Edits to a minibinder against PhnH

A methionine on a helix of the target, the phosphonate C-P lyase system protein PhnH from Desulfobulbaceae, lies against the second and third helices of a 64-residue minibinder. All structures and binding effects described here come from computation rather than measurement.

Target sequence: MKIEPIWQPAQQQRIFRALMEAMARPGTIHDIGAWLAEAPAWRGVLACLLDAKSSLADCHHLVEDSDWPLLQARPERPEAADYLLCQGSQEDKLTAKMGSLSCPDQSATLVIQVANLGEGPNFLTMRGPGIPTSRNLAVGGLAASWLTMRDRHLSFPLGIDLILADQQKITAIPRTTRLENTP

Starting binder sequence: MSIEELIEEADSLLSDLGLSSPAKILFKYLAQEDTEEAKEFIEFLKEVYEENPDSFEEFKEENE

In silico complex, binder last:
Amino acid sequence: MKIEPIWQPAQQQRIFRALMEAMARPGTIHDIGAWLAEAPAWRGVLACLLDAKSSLADCHHLVEDSDWPLLQARPERPEAADYLLCQGSQEDKLTAKMGSLSCPDQSATLVIQVANLGEGPNFLTMRGPGIPTSRNLAVGGLAASWLTMRDRHLSFPLGIDLILADQQKITAIPRTTRLENTP
Amino acid sequence: MSIEELIEEADSLLSDLGLSSPAKILFKYLAQEDTEEAKEFIEFLKEVYEENPDSFEEFKEENE
Repeated sequence: MKIEPIWQPAQQQRIFRALMEAMARPGTIHDIGAWLAEAPAWRGVLACLLDAKSSLADCHHLVEDSDWPLLQARPERPEAADYLLCQGSQEDKLTAKMGSLSCPDQSATLVIQVANLGEGPNFLTMRGPGIPTSRNLAVGGLAASWLTMRDRHLSFPLGIDLILADQQKITAIPRTTRLENTP
Repeated sequence: MSIEELIEEADSLLSDLGLSSPAKILFKYLAQEDTEEAKEFIEFLKEVYEENPDSFEEFKEENE
């Protein structure tokens, strides 16, 4: 019997490496399709990030019941979850978990399904750690409410981190990245 | 070098660079899977710093 690639350690290691590179160089786009088979990139991301010590809020009901035992994470409300899974095209007014000044790493990470990375109509100019001068990122299917939510949750060292995933590609916008819309 | 020592080195480096907490968690997971990969990732982070040290130093100054 064949285990789907996203649950296999070798593929998870490759996806994990791409996530680390995306976090270290915010706004760079990484194609992980070689390790997904037919799974959407957000499933591969969650398969690699979650374990029994973490919690997940499936804010827009994207997770199939059969996946929950394999993810191992506890289901949780958005305001208390370590990870939130969101449909980027949905406008939402969520409150995410914030860490404390002693444990700022407990602030939530959002995994957001988007339609396209590398194509508009959302054009972001990014600056900050890991970005030479500035970087432009084009995204399709990302409602403005998610960026507003990010801004609302930013009180460094507290803040939320975003991982954006289209069908095959990922990028990251850590809390340290300064964002501007471009005209 | 033990996996615990690699994790400690990675945590120190990520704190010095001001990278997000998810990167620390992800690196810890990677180190448990492959010590040679973890070493390569530490060198990768140093390379990222050297590409544009001002981006990291400016951020550190703003948040001291």

That methionine is target M20, flanked by F16 and A24. The site extends to the target's loop around G130, which faces binder helix 4. Each variant is made from, and compared with, the best design so far, and all edits are to the binder.

1. L26A shortens a helix 2 leucine lying against target F16, M20 and L49, while E40A removes a helix 3 glutamate that grazes target R17. The mutant looks like a wash in prediction and is not kept. Binder A26 still meets F16 and M20 but loses L49, and a new salt bridge from binder K24 to target D105 may compensate.

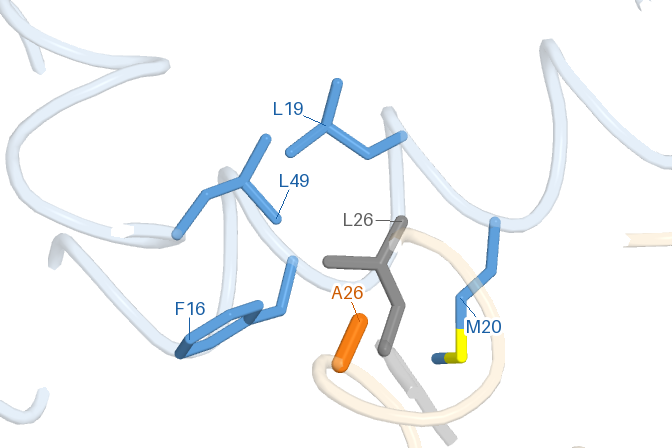
L26A beside target F16, M20 and L49, with the old side chain gray, the new one orange and target residues blue. Throughout, dashed lines are the polar contacts of just the one model drawn; the text goes by what most predictions agree on, which may be fewer bonds.

2. A23Y enlarges a helix 2 alanine touching target M20, and E51Y replaces the helix 3 glutamate paired with target R25. Upon these edits, the complex is predicted to form far less readily. No reliable binding mode emerges, perhaps because a ring crowds the alanine's space or because the salt bridge is gone.

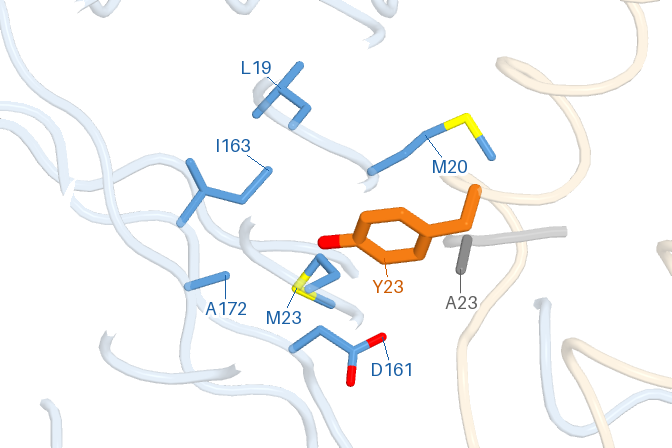
A23Y near target M20, M23 and D161.

3. Y29M and L30F alter helix 2, where the tyrosine has no lasting contact and the leucine meets target Q13 and F16. In this binder, the pair leaves predicted binding about unchanged and is set aside. Binder M29 also goes unengaged, while F30 adds target Q12, suggesting room for a larger hydrophobic group.

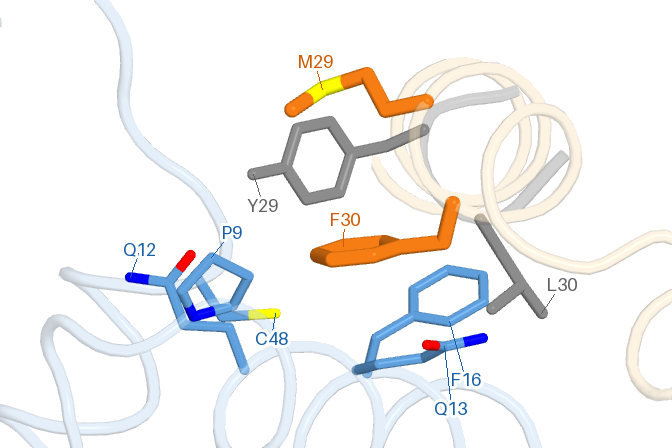
L30F and Y29M near target Q12, Q13 and F16.

4. F27Y changes a helix 2 ring brushing target F16 and M20, E37Q neutralizes the helix 3 partner of target R17, and F59V shrinks a helix 4 ring resting on target P129, F156 and T176. The modelled mutant looks like a step backward. The binder shifts, Y27 disengages, the salt bridge disappears and V59 reaches only P129. Any of these losses could contribute.

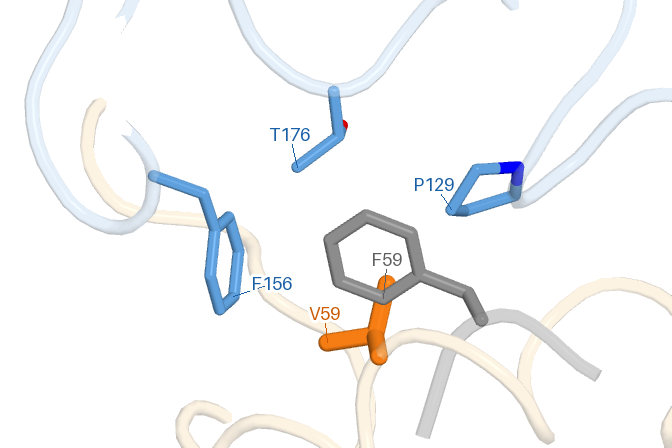
F59V with target P129, F156 and T176.

5. L26Y puts a ring in place of the leucine against target F16, M20 and L49, and S55K replaces the helix 4 serine hydrogen-bonded to the backbone of target G130. The complex is expected to form less readily, and its geometry is uncertain. Both new side chains are larger and may fit poorly.

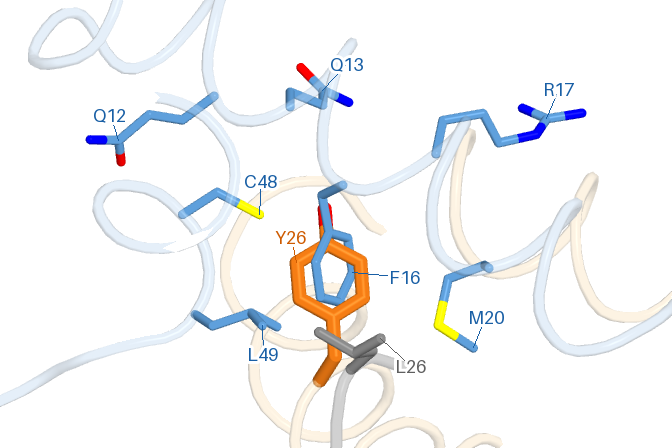
L26Y, overlaid on the earlier design's pose, near target F16, M20 and L49.

6. Y29D makes the unengaged helix 2 tyrosine acidic, and E51I removes the charge facing target R25. Together they reduce predicted binding, leaving no dependable placement. Isoleucine cannot pair with arginine, and the aspartate may be repelled by nearby target D51.

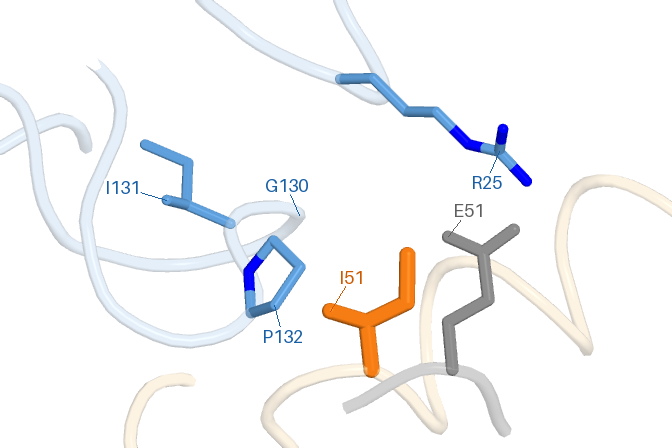
E51I near target R25 and P132.

7. P22T replaces a helix 2 proline against target M23 and D161, D34Y changes a loop residue without a stable partner, and S55N lengthens the serine bonded to target G130. In prediction this is a step backward, with no well-defined complex. Proline may help shape the start of its helix, but the edits cannot be separated.

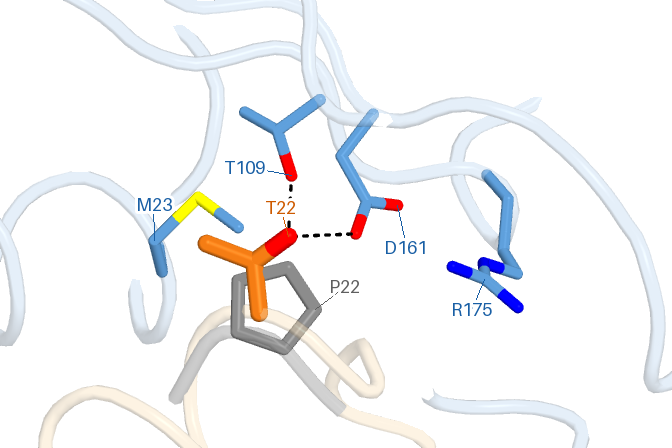
P22T among target M23, T109 and D161.

8. Y29K substitutes lysine for the unengaged tyrosine, and F44Y adds a hydroxyl to the helix 3 ring over target E21, A24 and R25. The complex is predicted to form more readily, and this becomes the best design so far. Binder K29 lies along target F16, hydrogen-bonds to the backbone of C48 and L49, and pairs with D51. Binder Y44 gives up target A24 but hydrogen-bonds to R25. Backbone carbonyls and an aspartate suit a positive amine, though either edit may supply the gain.

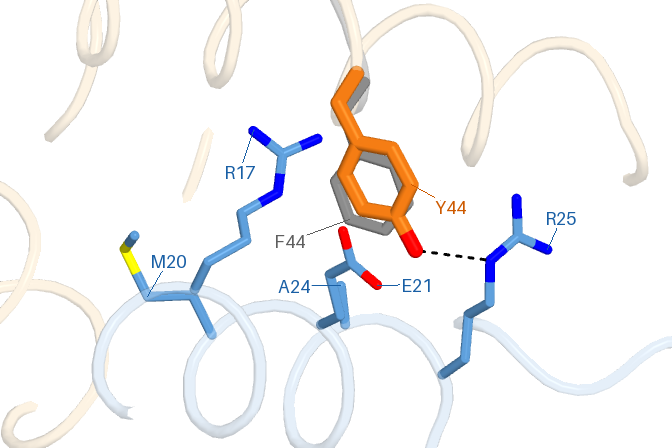
F44Y beside target E21, A24 and R25.

9. Y44F removes the hydroxyl from the ring bonded to target R25, and S55Q extends the serine at target G130. In this binder, the edits reduce computed binding. The R25 bond is lost, and binder Q55 turns to target G128 and the T133 backbone. Binder K29 also loses target L49 and D51, so the cost may be spread across the interface.

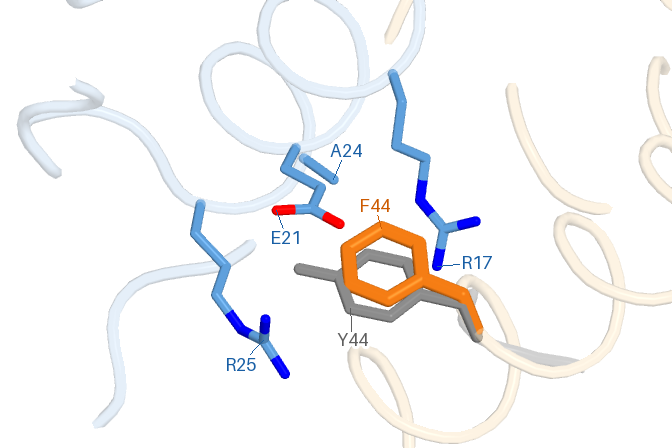
Y44F beside target E21, A24 and R25.

10. E37D shortens the partner of target R17, E51I removes that of target R25, and F59W enlarges the ring on target P129, F156 and T176. The mutant looks like a large step backward in the model, and cannot be placed reliably. Disrupted charge pairing and an oversized ring are both plausible causes.

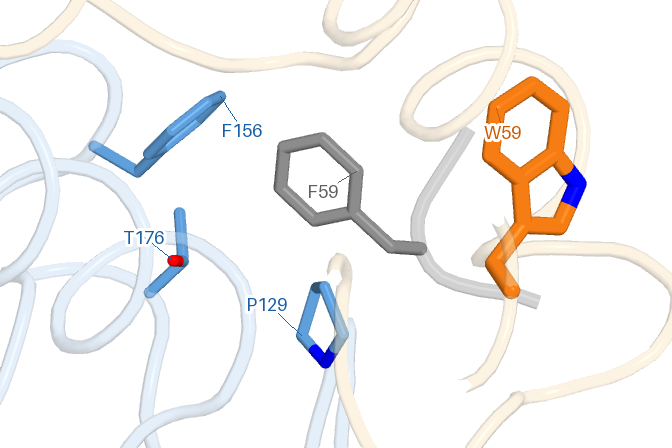
F59W, overlaid on the earlier design's pose, with target P129, F156 and T176.

11. K29Y replaces the lysine engaging target F16, C48, L49 and D51, while S55N changes the serine at target G130. Upon these edits, the complex is expected to form less readily. Binder Y29 touches F16 and hydrogen-bonds to D51, but offers neither the charge nor the backbone bonds, a likely cost. Binder N55 bonds to the backbone of target G128 and I131 instead of G130.

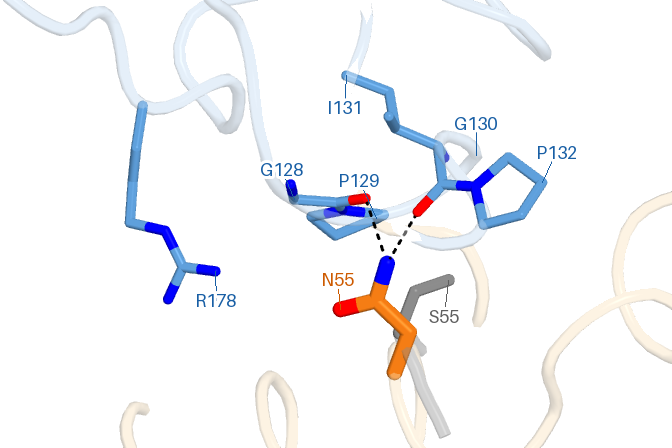
S55N beside target G128, G130 and I131.

12. L19M alters a binder loop leucine against target M23, A24 and P174, and F56W enlarges a helix 4 ring on target P129 and G130. The pair weakens predicted binding. Binder M19 loses P174, neighboring S20 loses its hydrogen bond to target R175, and W56 finds no new partner. The branched leucine may seat this loop better.

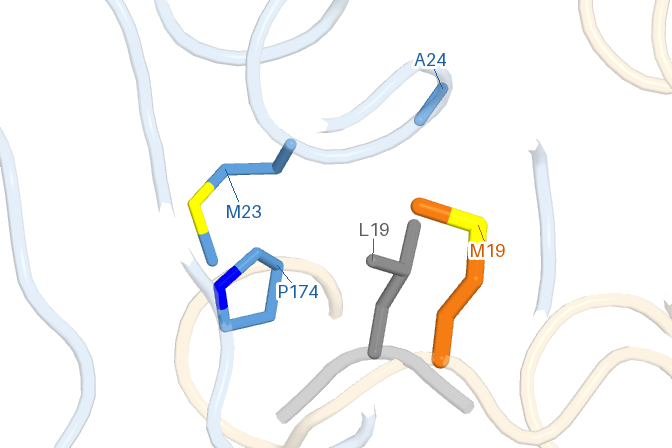
L19M with target M23, A24 and P174.

13. E51W and S55W place tryptophans where the binder pairs with target R25 and bonds to target G130. The prediction is a large step backward, without a credible binding mode. Bulky rings probably suit one or both of these polar contacts poorly.

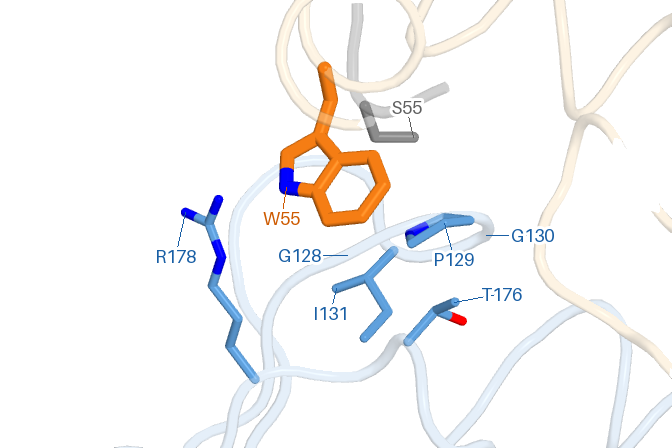
S55W near target P129, G130 and I131.

14. D11N neutralizes a helix 1 aspartate with no regular target contact, and K29Y replaces the lysine at target F16, C48, L49 and D51. The modelled complex forms less readily. Neither new residue holds a contact. Because binder position 11 is unengaged both before and after, this points more directly to the value of the lysine.

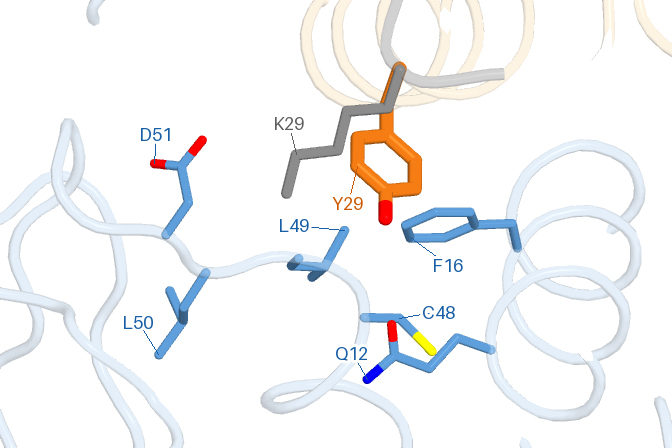
K29Y near target F16, C48, L49 and D51.

15. D34S shortens a loop aspartate that now hydrogen-bonds to target Q13, and S55T adds a methyl group to the serine bonded to target G130. In this binder, the pair boosts predicted binding and is carried forward. Binder S34 only grazes Q13, whereas T55 keeps the G130 bond and also rests on target P129. Adding packing while retaining the hydroxyl plausibly explains the gain, although neither edit is tested alone.

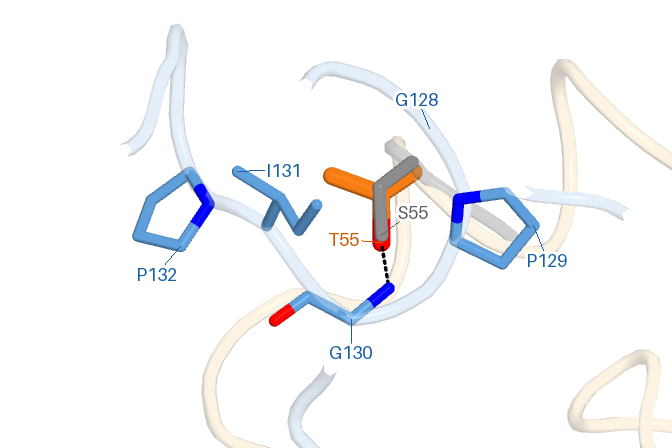
S55T beside target P129 and G130.

16. K29Y removes the lysine at target C48, L49 and D51, T55S trims the threonine on target P129 and G130, and N63L replaces a helix 4 asparagine touching target F156. The mutant looks like a major setback in prediction, with its placement unresolved. Undoing the lysine and threonine together may weaken both ends of the interface, while the leucine's role is unknown.

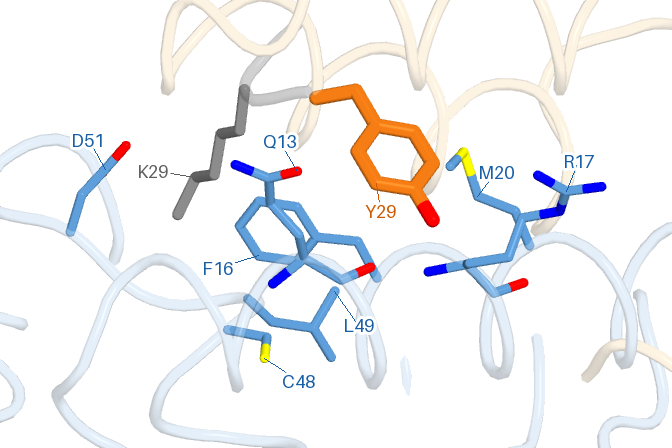
K29Y, overlaid on the earlier design's pose, near target F16, C48, L49 and D51.

17. D16E lengthens an unengaged helix 1 aspartate. In helix 2, L30M replaces a leucine now against target Q13 and M20, and E33Q neutralizes a glutamate skimming target P9, Q13 and F16. The complex is predicted to form far more readily, and all three edits are kept. Binder M30 spreads across target Q13, F16, R17 and M20, and its backbone hydrogen-bonds to Q13. Binder Q33 lies on P9 and Q13 and bonds to the P9 backbone, while E16 remains unengaged. A flexible methionine and an amide able to donate a hydrogen bond probably suit this target helix, but their shares cannot be separated.

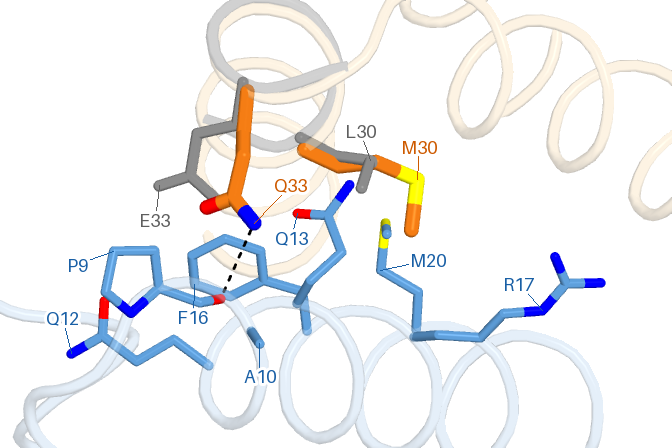
L30M and E33Q along target P9, Q13, F16, R17 and M20.

18. G18S replaces a loop glycine whose backbone hydrogen-bonds to target T176, and F27W enlarges the ring on target M20. The edits sharply reduce computed binding. Binder W27 still meets M20, but S18 hardly reaches T176, and binder L19 and S20 lose target P174 and R175, respectively. The loop may need a conformation that favors glycine, though the tryptophan could also displace it.

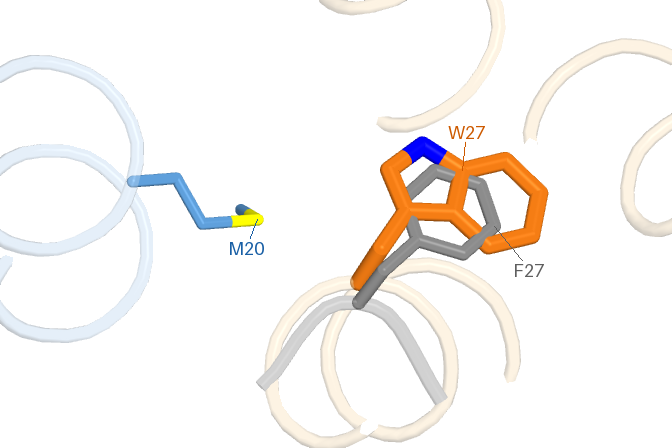
F27W against target M20.

The best design overall is variant 17, which carries D16E, Y29K, L30M, E33Q, D34S, F44Y and S55T. It is predicted to bind far better than the starting design, with a confidently modelled interface.

Final binder sequence: MSIEELIEEADSLLSELGLSSPAKILFKKMAQQSTEEAKEFIEYLKEVYEENPDTFEEFKEENE

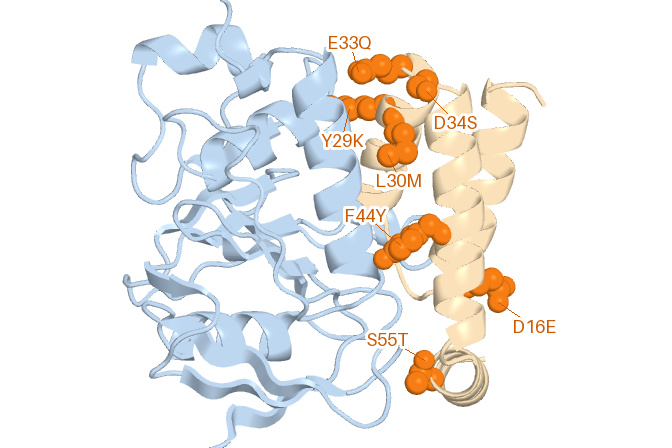
The whole final complex, with the target pale blue, the binder pale orange and side chains that differ from the start as orange spheres.

Against this target, the predictions favor hydrophobic cover of target F16 and M20, supplied by binder L26, F27, M30 and F41, with polar anchors around it. These anchors are a lysine at binder position 29 for target D51 and the adjacent backbone, a glutamine at 33 for target P9, and Y44 and E51 for target R25. At the target's P129–G130 loop, they favor a small hydroxyl-bearing residue at binder position 55, preferably threonine, with phenylalanines at 56 and 59. They also favor leaving binder G18 through P22 intact beside target M23, D161 and P174–T176.

The predictions disfavor replacing binder K29 or E51, placing anything larger than threonine at 55, and introducing bulkier rings at 23, 26, 27, 56 or 59. Every variant combines edits, so these preferences are inferred from recurring patterns and modelled contacts.